A single tyrosine, sitting on a loop of the 8-oxo-dGTP diphosphatase from Deinococcus, gathers a ring of hydrophobic side chains from the nanobody (VHH) designed against this enzyme. Every structure and every effect on binding described here comes from computational prediction, and none has been measured.

The target sequence is: MTATFYLIVWLVVQDESGRVLLGRRDGTGYMSGLWGLPGGRVERGEALMSAAVREVQEELGLRVEPDSLRPLGVSRFDIDGMQGTDFLFLTHVWAGAPTPLDHTSEVGWFAPNALPGDCLPWLPDVLEAHLTRGAWLTEQLDGVAGVRILSP

The starting nanobody is: QVQLQESGGGLVQAGGSLRLSCAKSGRTSSLSAMGWFRQAPGKEREFVAAIFWSNGITNYADSVKGRFTILRDKGMNTAYLQMNSLEPEDTAVYYCAAVSIKGLGEDEPTFWGQGTQVTVSS

The predicted pose of the binder on its target:
Amino acid sequence: MTATFYLIVWLVVQDESGRVLLGRRDGTGYMSGLWGLPGGRVERGEALMSAAVREVQEELGLRVEPDSLRPLGVSRFDIDGMQGTDFLFLTHVWAGAPTPLDHTSEVGWFAPNALPGDCLPWLPDVLEAHLTRGAWLTEQLDGVAGVRILSP
Amino acid sequence: QVQLQESGGGLVQAGGSLRLSCAKSGRTSSLSAMGWFRQAPGKEREFVAAIFWSNGITNYADSVKGRFTILRDKGMNTAYLQMNSLEPEDTAVYYCAAVSIKGLGEDEPTFWGQGTQVTVSS
């Protein structure tokens, strides 16, 4: 009848050289050992920017002001029966040193065009589209290679 | 609509081997992972092994490390579970599963196969 529809936020923390901050998932499930952005599901009653700030603090220990966040766009996904929407944000301003915390074994800075090979499979194309090429609307769908850009 | 079909189960003596197959129908995506879970009588379903479609990275439950190997054949859209050194405690219904790889904390499967019985006699 009704499938779960996911509301997800991801935060791109980008340094002065243009590298982005990733966390490596620690090791007990399907996703262990993969690099990804800080982020997660938006909680009931929670604003999008509040969720992004909460997730990056919980996972990587950074303090980020909501006013520093810039929207990078939206990626709708429907992959193998999991559907929802990724809301992407960017910040260049934070306090604290990146620290592997909740569900995170390692942190690292990477050029967006030279991500580790063992990152979440959707991440390279989403970053290329939204961060590098400035797209604000994309789709991730079964039967489509990579990410489809809808906002030329 | 994804459909998963397991095969290869059966009865085997302790110490023996079996190879399970899981064929995935429907549209394919490089953004998926496939895996195996199992459920013994009277027990909860538990994670066994998973493989990521694009990069081939694998993860295993501690109870099967060193004995089980998960493999994929991208051309056949099929995952395999090679089970060696089987023990009576491995007796269970084995389920193939498909999982979206968004990187949320819960790695909940979105599609399940109907299951195949593996029985390891002592």
């Amino acid at each position: 009848m009704t499938a779960t529809f996911y509301l997800i936020v991801w935060l791109v923390v980008q340094d002065e050289s243009g590298r982005v901050l990733l966390g490596r998932r620690d090791g007990t499930g399907y996703m262990s050992g993969l690099w990804g952005l800080p982020g997660g599901r938006v909680e009931r009653g929670e604003a999008l920017m509040s969720a992004a700030v909460r997730e990056v603090q919980e996972e990587l220990g950074l303090r980020v002001e909501p006013d520093s966040l810039r929207p990078l766009g939206v990626s709708r996904f429907d992959i193998d029966g999991m559907q929802g929407t990724d809301f992407l944000f960017l910040t260049h301003v934070w306090a604290g040193a990146p620290t592997p915390l909740d569900h995170t074994s390692e942190v690292g800075w990477f050029a967006p065009n030279a991500l580790p090979g063992d990152c979440l499979p959707w991440l390279p194309d989403v970053l290329e589209a939204h961060l590098t090429r400035g797209a604000w609307l994309t789709e991730q769908l079964d039967g489509v290679a990579g990410v489809r850009i809808l906002s030329p | 609509q994804v459909q998963l079909q397991e095969s290869g189960g059966g009865l085997v003596q302790a110490g023996g081997s079996l190879r399970l197959s899981c064929a995935k129908s429907g549209r394919t995506s490089s953004l998926s992972a496939m895996g195996w879970f199992r459920q013994a009588p009277g027990k909860e379903r538990e994670f066994v092994a998973a493989i990521f479609w694009s990069n081939g990275i694998t993860n295993y439950a501690d109870s099967v490390k060193g004995r089980f190997t998960i493999l994929r054949d991208k051309g056949m859209n099929t995952a395999y579970l090679q089970m060696n050194s089987l023990e009576p405690e491995d007796t269970a219904v084995y389920y193939c599963a498909a999982v979206s790889i968004k990187g949320l904390g819960e790695d909940e499967p979105t599609f399940w196969g109907q299951g195949t019985q593996v029985t390891v006699s002592s």

Residues are numbered sequentially along each chain, without an antibody numbering scheme. The tyrosine is target Y30, and the binder surrounds it with framework F37 and F47, F52 from CDR2 and V99 from CDR3. Further along CDR3, binder K102 and L104 reach the target's strands. CDR1 lies against target W122 and the stretch from Q140 to G143, while binder K24 and S32 make polar contacts with target D80. Each candidate is made from the baseline, meaning the best design so far, and is compared with it.

The first candidate carries G35Y, and the modelled interface deteriorates sharply. Binder G35, at the end of CDR1, has no steady contact with the target, and with tyrosine there the complex cannot be modelled with confidence. No lost contact accounts for this. A plausible inference is that the position has little room, so a large ring disturbs the neighbouring binder residues that receive target Y30. The starting design remains the baseline.

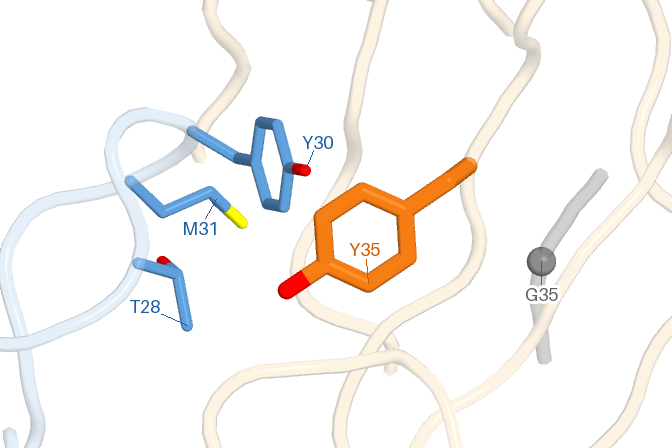
G35Y is shown near target T28, Y30 and M31, with the old side chain in gray, the new one in orange and the target's residues in blue. Dashes in these pictures mark polar contacts in a single prediction; only those that persist from model to model count as bonds in the text.

Next, S30G, A50V and K102P together are predicted to diminish binding severely, leaving no reliable placement for the nanobody. In the baseline, binder S30 in CDR1 makes no lasting contact and A50 in CDR2 only grazes target Y30. K102 has much more to lose: it lies against target I8, F77, M82 and W122, forms a salt bridge with D86 and hydrogen bonds to Q140. Proline has neither the reach nor the charge for this, and it restricts the backbone. That makes K102P the natural suspect, although the combination cannot separate the three mutations. None is kept.

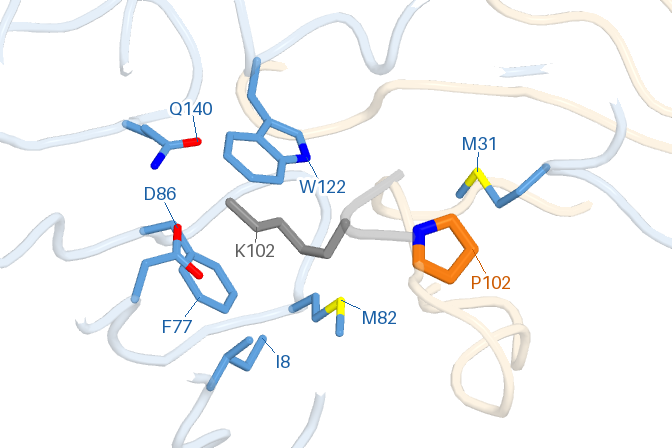
K102P is shown with the variant laid onto the earlier design's pose, among target I8, M31, F77, M82, D86, W122 and Q140.

With I57W, in CDR2, the modelled interface improves. Both isoleucine and tryptophan rest against target D118, on a loop. Elsewhere, binder I101 gains contact with target W122, and binder T110 loses its contact with target G81. Since position 57 keeps the same partner, the contacts explain little, though the broad indole ring may cover this loop more fully. W57 enters the baseline.

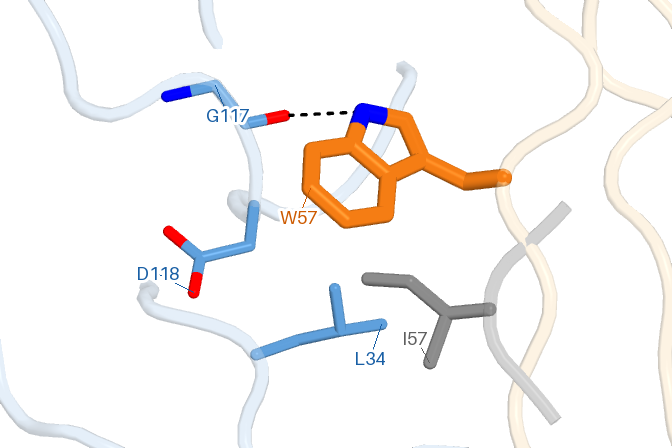
I57W is shown beside target L34, G117 and D118.

G103I, in CDR3, is predicted to diminish binding. The glycine makes a backbone hydrogen bond to target R25. Isoleucine loses that bond and instead presses against target Y6, I8, R41 and M82, all of which binder L104 already touches in the baseline. The loop adjusts: L104 leaves Y6 and meets R25, and binder D107 picks up a salt bridge with target R41 and a backbone hydrogen bond to Y30. New contacts need not add up to a better interface. Glycine probably permits a loop shape that a branched side chain disfavors, and it stays.

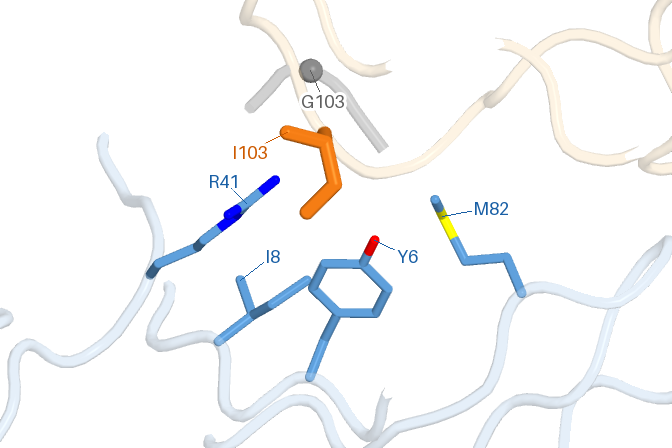
G103I is shown with the old binder laid onto the new pose, next to target Y6, I8, R41 and M82.

One position along, L104D makes the modelled interface deteriorate. The leucine sits in a largely hydrophobic patch formed by target Y6, I8, W10, G40, R41 and M82. Aspartate only brushes target R25, M31 and R41, and the hydrogen bond from binder G103 to R25 disappears too. Nearby arginines might seem to invite an acid, but no salt bridge forms at this position. The likely cost is giving up nonpolar contact for a charge that finds no good partner. The baseline is unchanged.

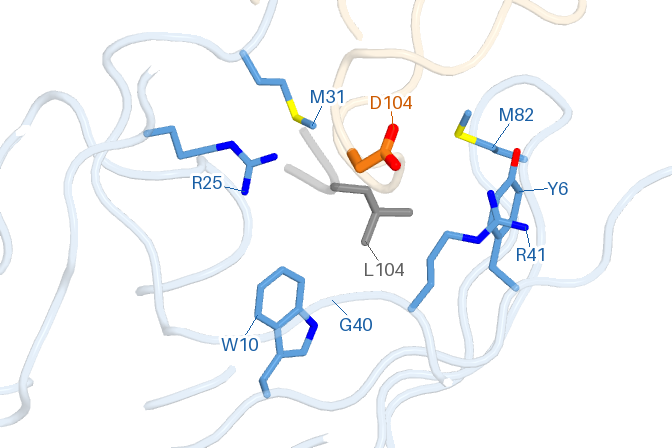
L104D is shown among target Y6, W10, R25, M31, G40, R41 and M82.

K102R leaves predicted binding about the same. Arginine reproduces what lysine does in this baseline: contact with target F77, M82 and W122, the salt bridge with D86, a backbone hydrogen bond to W122 and a hydrogen bond to Q140. A few contacts come and go elsewhere. Both residues carry a positive charge at the end of a long aliphatic stem, which seems to be what this site requires. With no clear gain, the baseline keeps lysine.

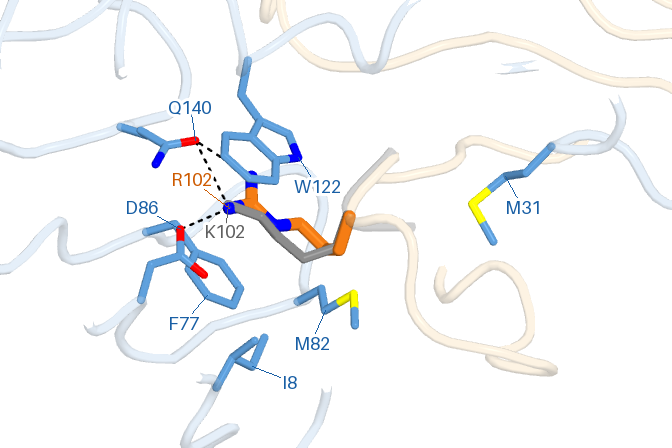
K102R is shown among target I8, M31, F77, M82, D86, W122 and Q140.

Under L104I the modelled interface likewise holds steady. Isoleucine retains leucine's contacts with target Y6, I8, W10, R41 and M82, missing only G40. The patch appears to tolerate a change in branching as long as the side chain remains nonpolar and similar in size. The mutation is not carried forward.

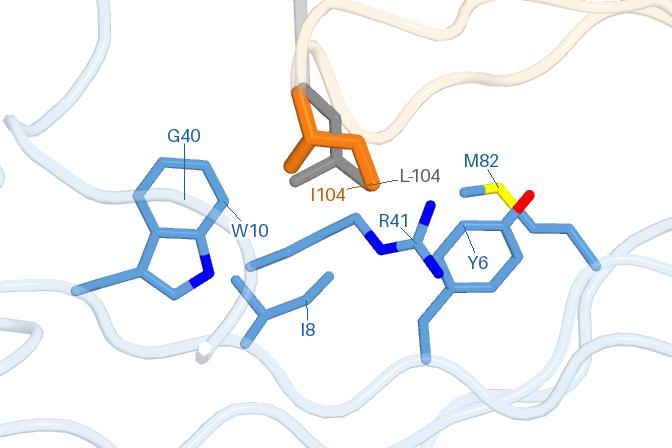
L104I is shown against target Y6, I8, W10, G40, R41 and M82.

Three CDR3 mutations, V99I, K102R and G105D, are jointly predicted to boost binding. Binder I99 touches target Y30 just as valine did, and R102 preserves the lysine's partners. The clearest change is at 105, where glycine hardly reached target R25 and aspartate now forms a salt bridge with it while resting against target H103. Binder N55 and S100 also gain hydrogen bonds to the backbone of target G117 and I79, respectively. Because K102R was neutral alone, the new charge pair is an attractive explanation, but V99I or the combination could contribute. All three join the baseline.

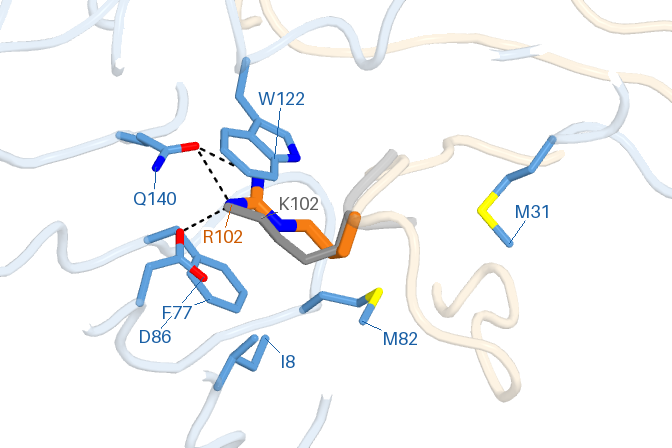
K102R is shown in this combined variant, with target I8, M31, F77, M82, D86, W122 and Q140.

When R102L is introduced, the modelled interface deteriorates. Leucine keeps target F77 and M82 and adds Y6, but it gives up the D86 salt bridge, the Q140 hydrogen bond and the contacts with W122. Far along the chain, binder R27 loses target D142 and binder T28 loses its backbone hydrogen bond to target G143. Taken with the near equivalence of lysine and arginine, this suggests that hydrophobic contact alone is insufficient here and that the charged tip matters. R102 is retained.

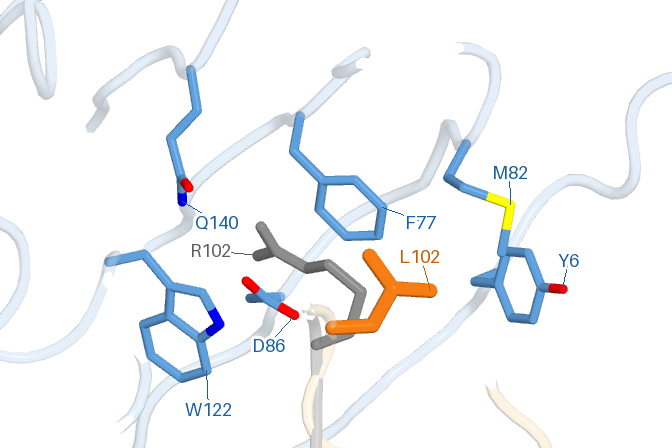
R102L is shown near target Y6, F77, M82, D86, W122 and Q140.

The candidate combining L31V, G103A and D107S is predicted to diminish binding greatly, and its position on the target becomes uncertain. In the baseline, binder L31 in CDR1 nestles against target W122, Q140 and G146. In CDR3, binder G103 hydrogen bonds to target R25, while D107 makes a backbone hydrogen bond to target Y30 and touches M31. Three separate attachments are thus altered at once. The result with G103I gives some reason to suspect the alanine, but no single mutation can be blamed, and all are discarded.

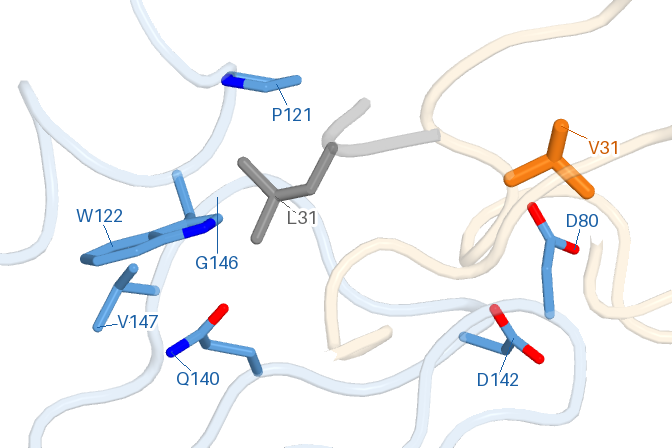
L31V is shown with the variant laid onto the earlier design's pose, near target D80, P121, W122, Q140, D142, G146 and V147.

On its own, L31V also makes the modelled interface deteriorate, though less severely. Valine loses target W122, Q140 and G146 and has only a glancing contact with D80. Binder R27 and T28 again lose their contacts with target D142 and G143. Leucine's extra carbon apparently supplies the reach that seats CDR1. This mutation could explain part of the preceding loss, with G103A, D107S or both presumably adding to it. L31 stays.

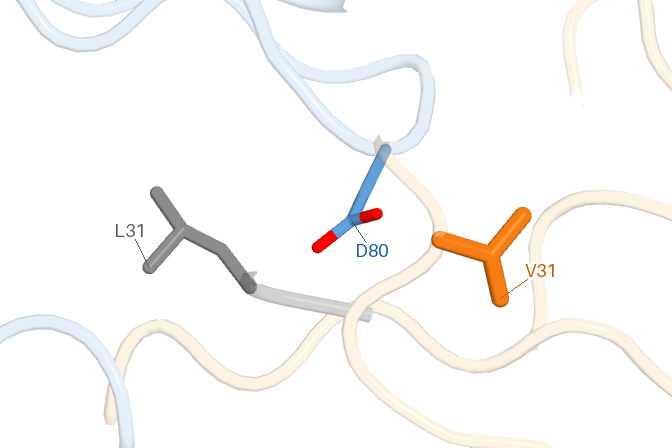
L31V is shown with the old binder laid onto the new pose, beside target D80.

L104M is predicted to boost binding. Leucine in this baseline touches target Y6, I8, W10, G40 and R41, whereas methionine keeps only Y6 and I8. Binder D105 also loses target H103, and binder E106 loses a salt bridge with target R41. The contacts therefore do not explain the gain. Methionine is nonpolar, like the tolerated leucine and isoleucine, and its flexible, unbranched chain may fit with less strain, but that is conjecture. M104 becomes part of the baseline.

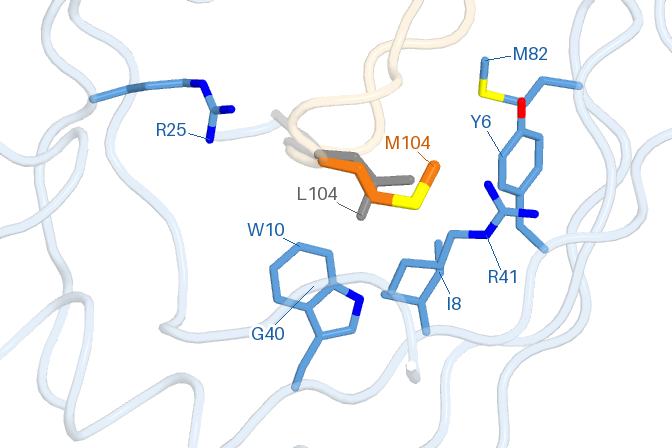
L104M is shown among target Y6, I8, W10, R25, G40, R41 and M82.

With S32Y, M104W and T110H together, the modelled interface deteriorates so far that no dependable complex emerges. Binder S32 in CDR1 had hydrogen bonded to target D80, and T110 in CDR3 had bonded to the backbone of that same residue while touching G81. M104 had rested on target Y6 and I8. Each is replaced by a bulkier ring, so crowding and lost hydrogen bonds are both plausible causes, and their shares are unknown. The baseline stands.

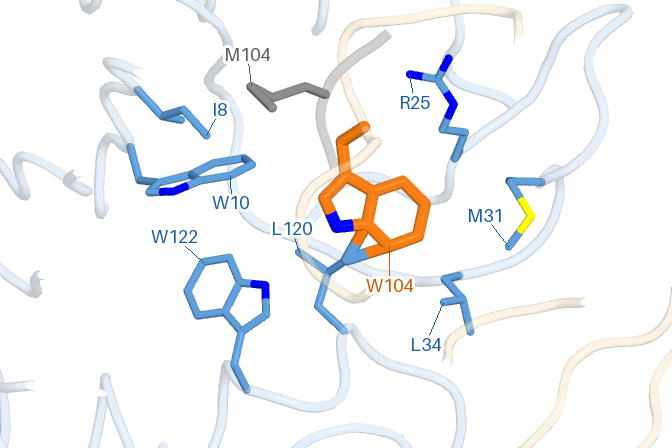
M104W is shown with target I8, W10, R25, M31, L34, L120 and W122.

A steep drop in binding is predicted for L31V, M104I and T110I in combination, again without a trustworthy docked structure. L31V was already unfavorable alone, where it lost target W122, Q140 and G146. Isoleucine at 104 only matched leucine earlier, so it may surrender methionine's advantage against target Y6 and I8. T110I removes a hydroxyl group from the residue that hydrogen bonds to the backbone of target D80. The penalties may accumulate, but T110I is never tested alone. None of these mutations is adopted.

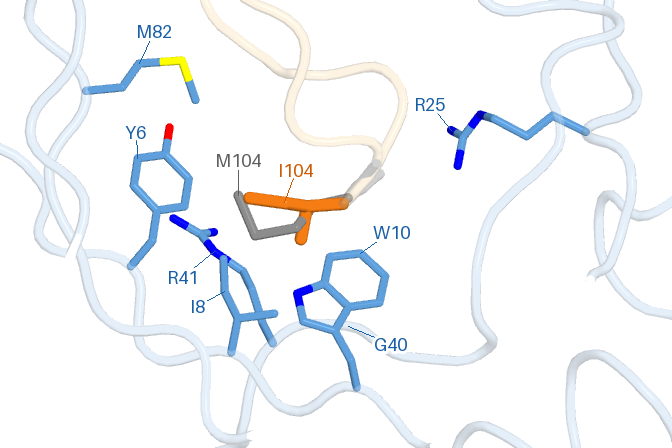
M104I is shown among target Y6, I8, W10, R25, G40, R41 and M82.

D105T is predicted to diminish binding by a wide margin. The aspartate's salt bridge with target R25 is lost, and the neutral threonine lies against target T28 and H103 instead. New contacts appear in CDR2, including binder A50 and F52 with target M31, but CDR1 loosens: binder R27 loses target G143, S30 loses its hydrogen bond to target G146, and L31 leaves target W122. The charge pair seems to help hold the whole nanobody in place. This supports a role for G105D in the earlier gain without proving it, since threonine may bring a penalty that glycine did not. D105 is kept.

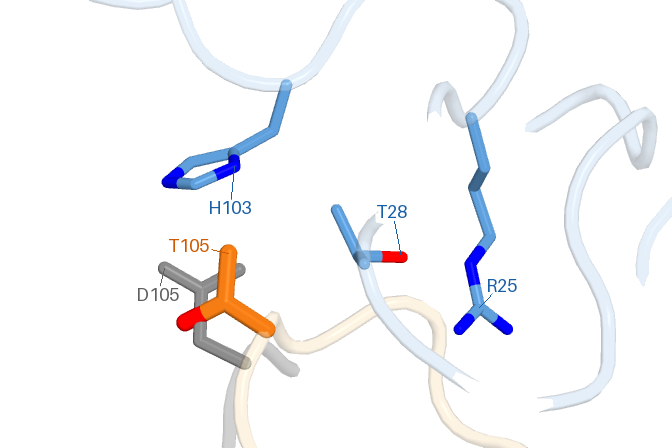
D105T is shown beside target R25, T28 and H103.

The best design overall is the baseline that emerged from L104M, carrying I57W, V99I, K102R, L104M and G105D. Its modelled interface is confident, and it is predicted to bind far better than the starting nanobody.

Its sequence is: QVQLQESGGGLVQAGGSLRLSCAKSGRTSSLSAMGWFRQAPGKEREFVAAIFWSNGWTNYADSVKGRFTILRDKGMNTAYLQMNSLEPEDTAVYYCAAISIRGMDEDEPTFWGQGTQVTVSS

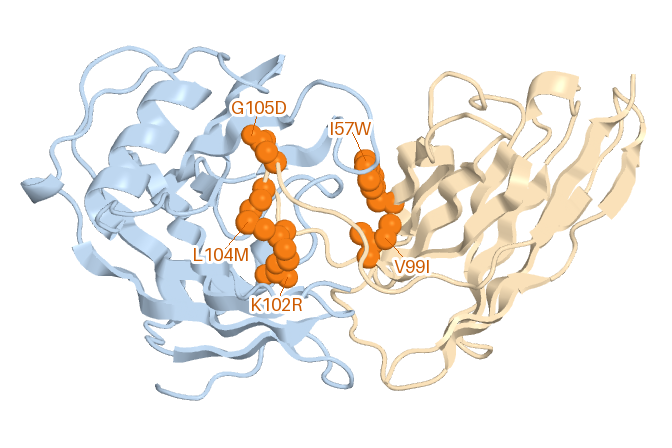
The whole final complex is shown with the target in pale blue, the binder in pale orange and the side chains that differ from the start as orange spheres.

Against this target, the predictions favor a binder whose CDR3 combines nonpolar contact with well-placed charges. Binder position 102 calls for a long, positive side chain, lysine or arginine, that can lie along target F77, M82 and W122 and pair with D86. Position 105 does best with aspartate facing target R25. Between them, the models prefer glycine at 103 and a medium-sized hydrophobic residue at 104 against target Y6 and I8, with methionine ahead of leucine and isoleucine. Outside CDR3, they favor leucine at 31 to reach target W122 and Q140, and tryptophan at 57 over target D118. The final model also keeps binder F37, F47 and I99 around target Y30, and K24, S32 and T110 bonded to target D80, though these positions are not tested singly.

The predictions argue against a bulky ring at binder position 35, valine at 31, isoleucine at 103, an acid at 104, and losing the charge at 102 or 105. Proline at 102 and larger residues at 32, 104 and 110 deserve caution, but the evidence against them comes only from combinations.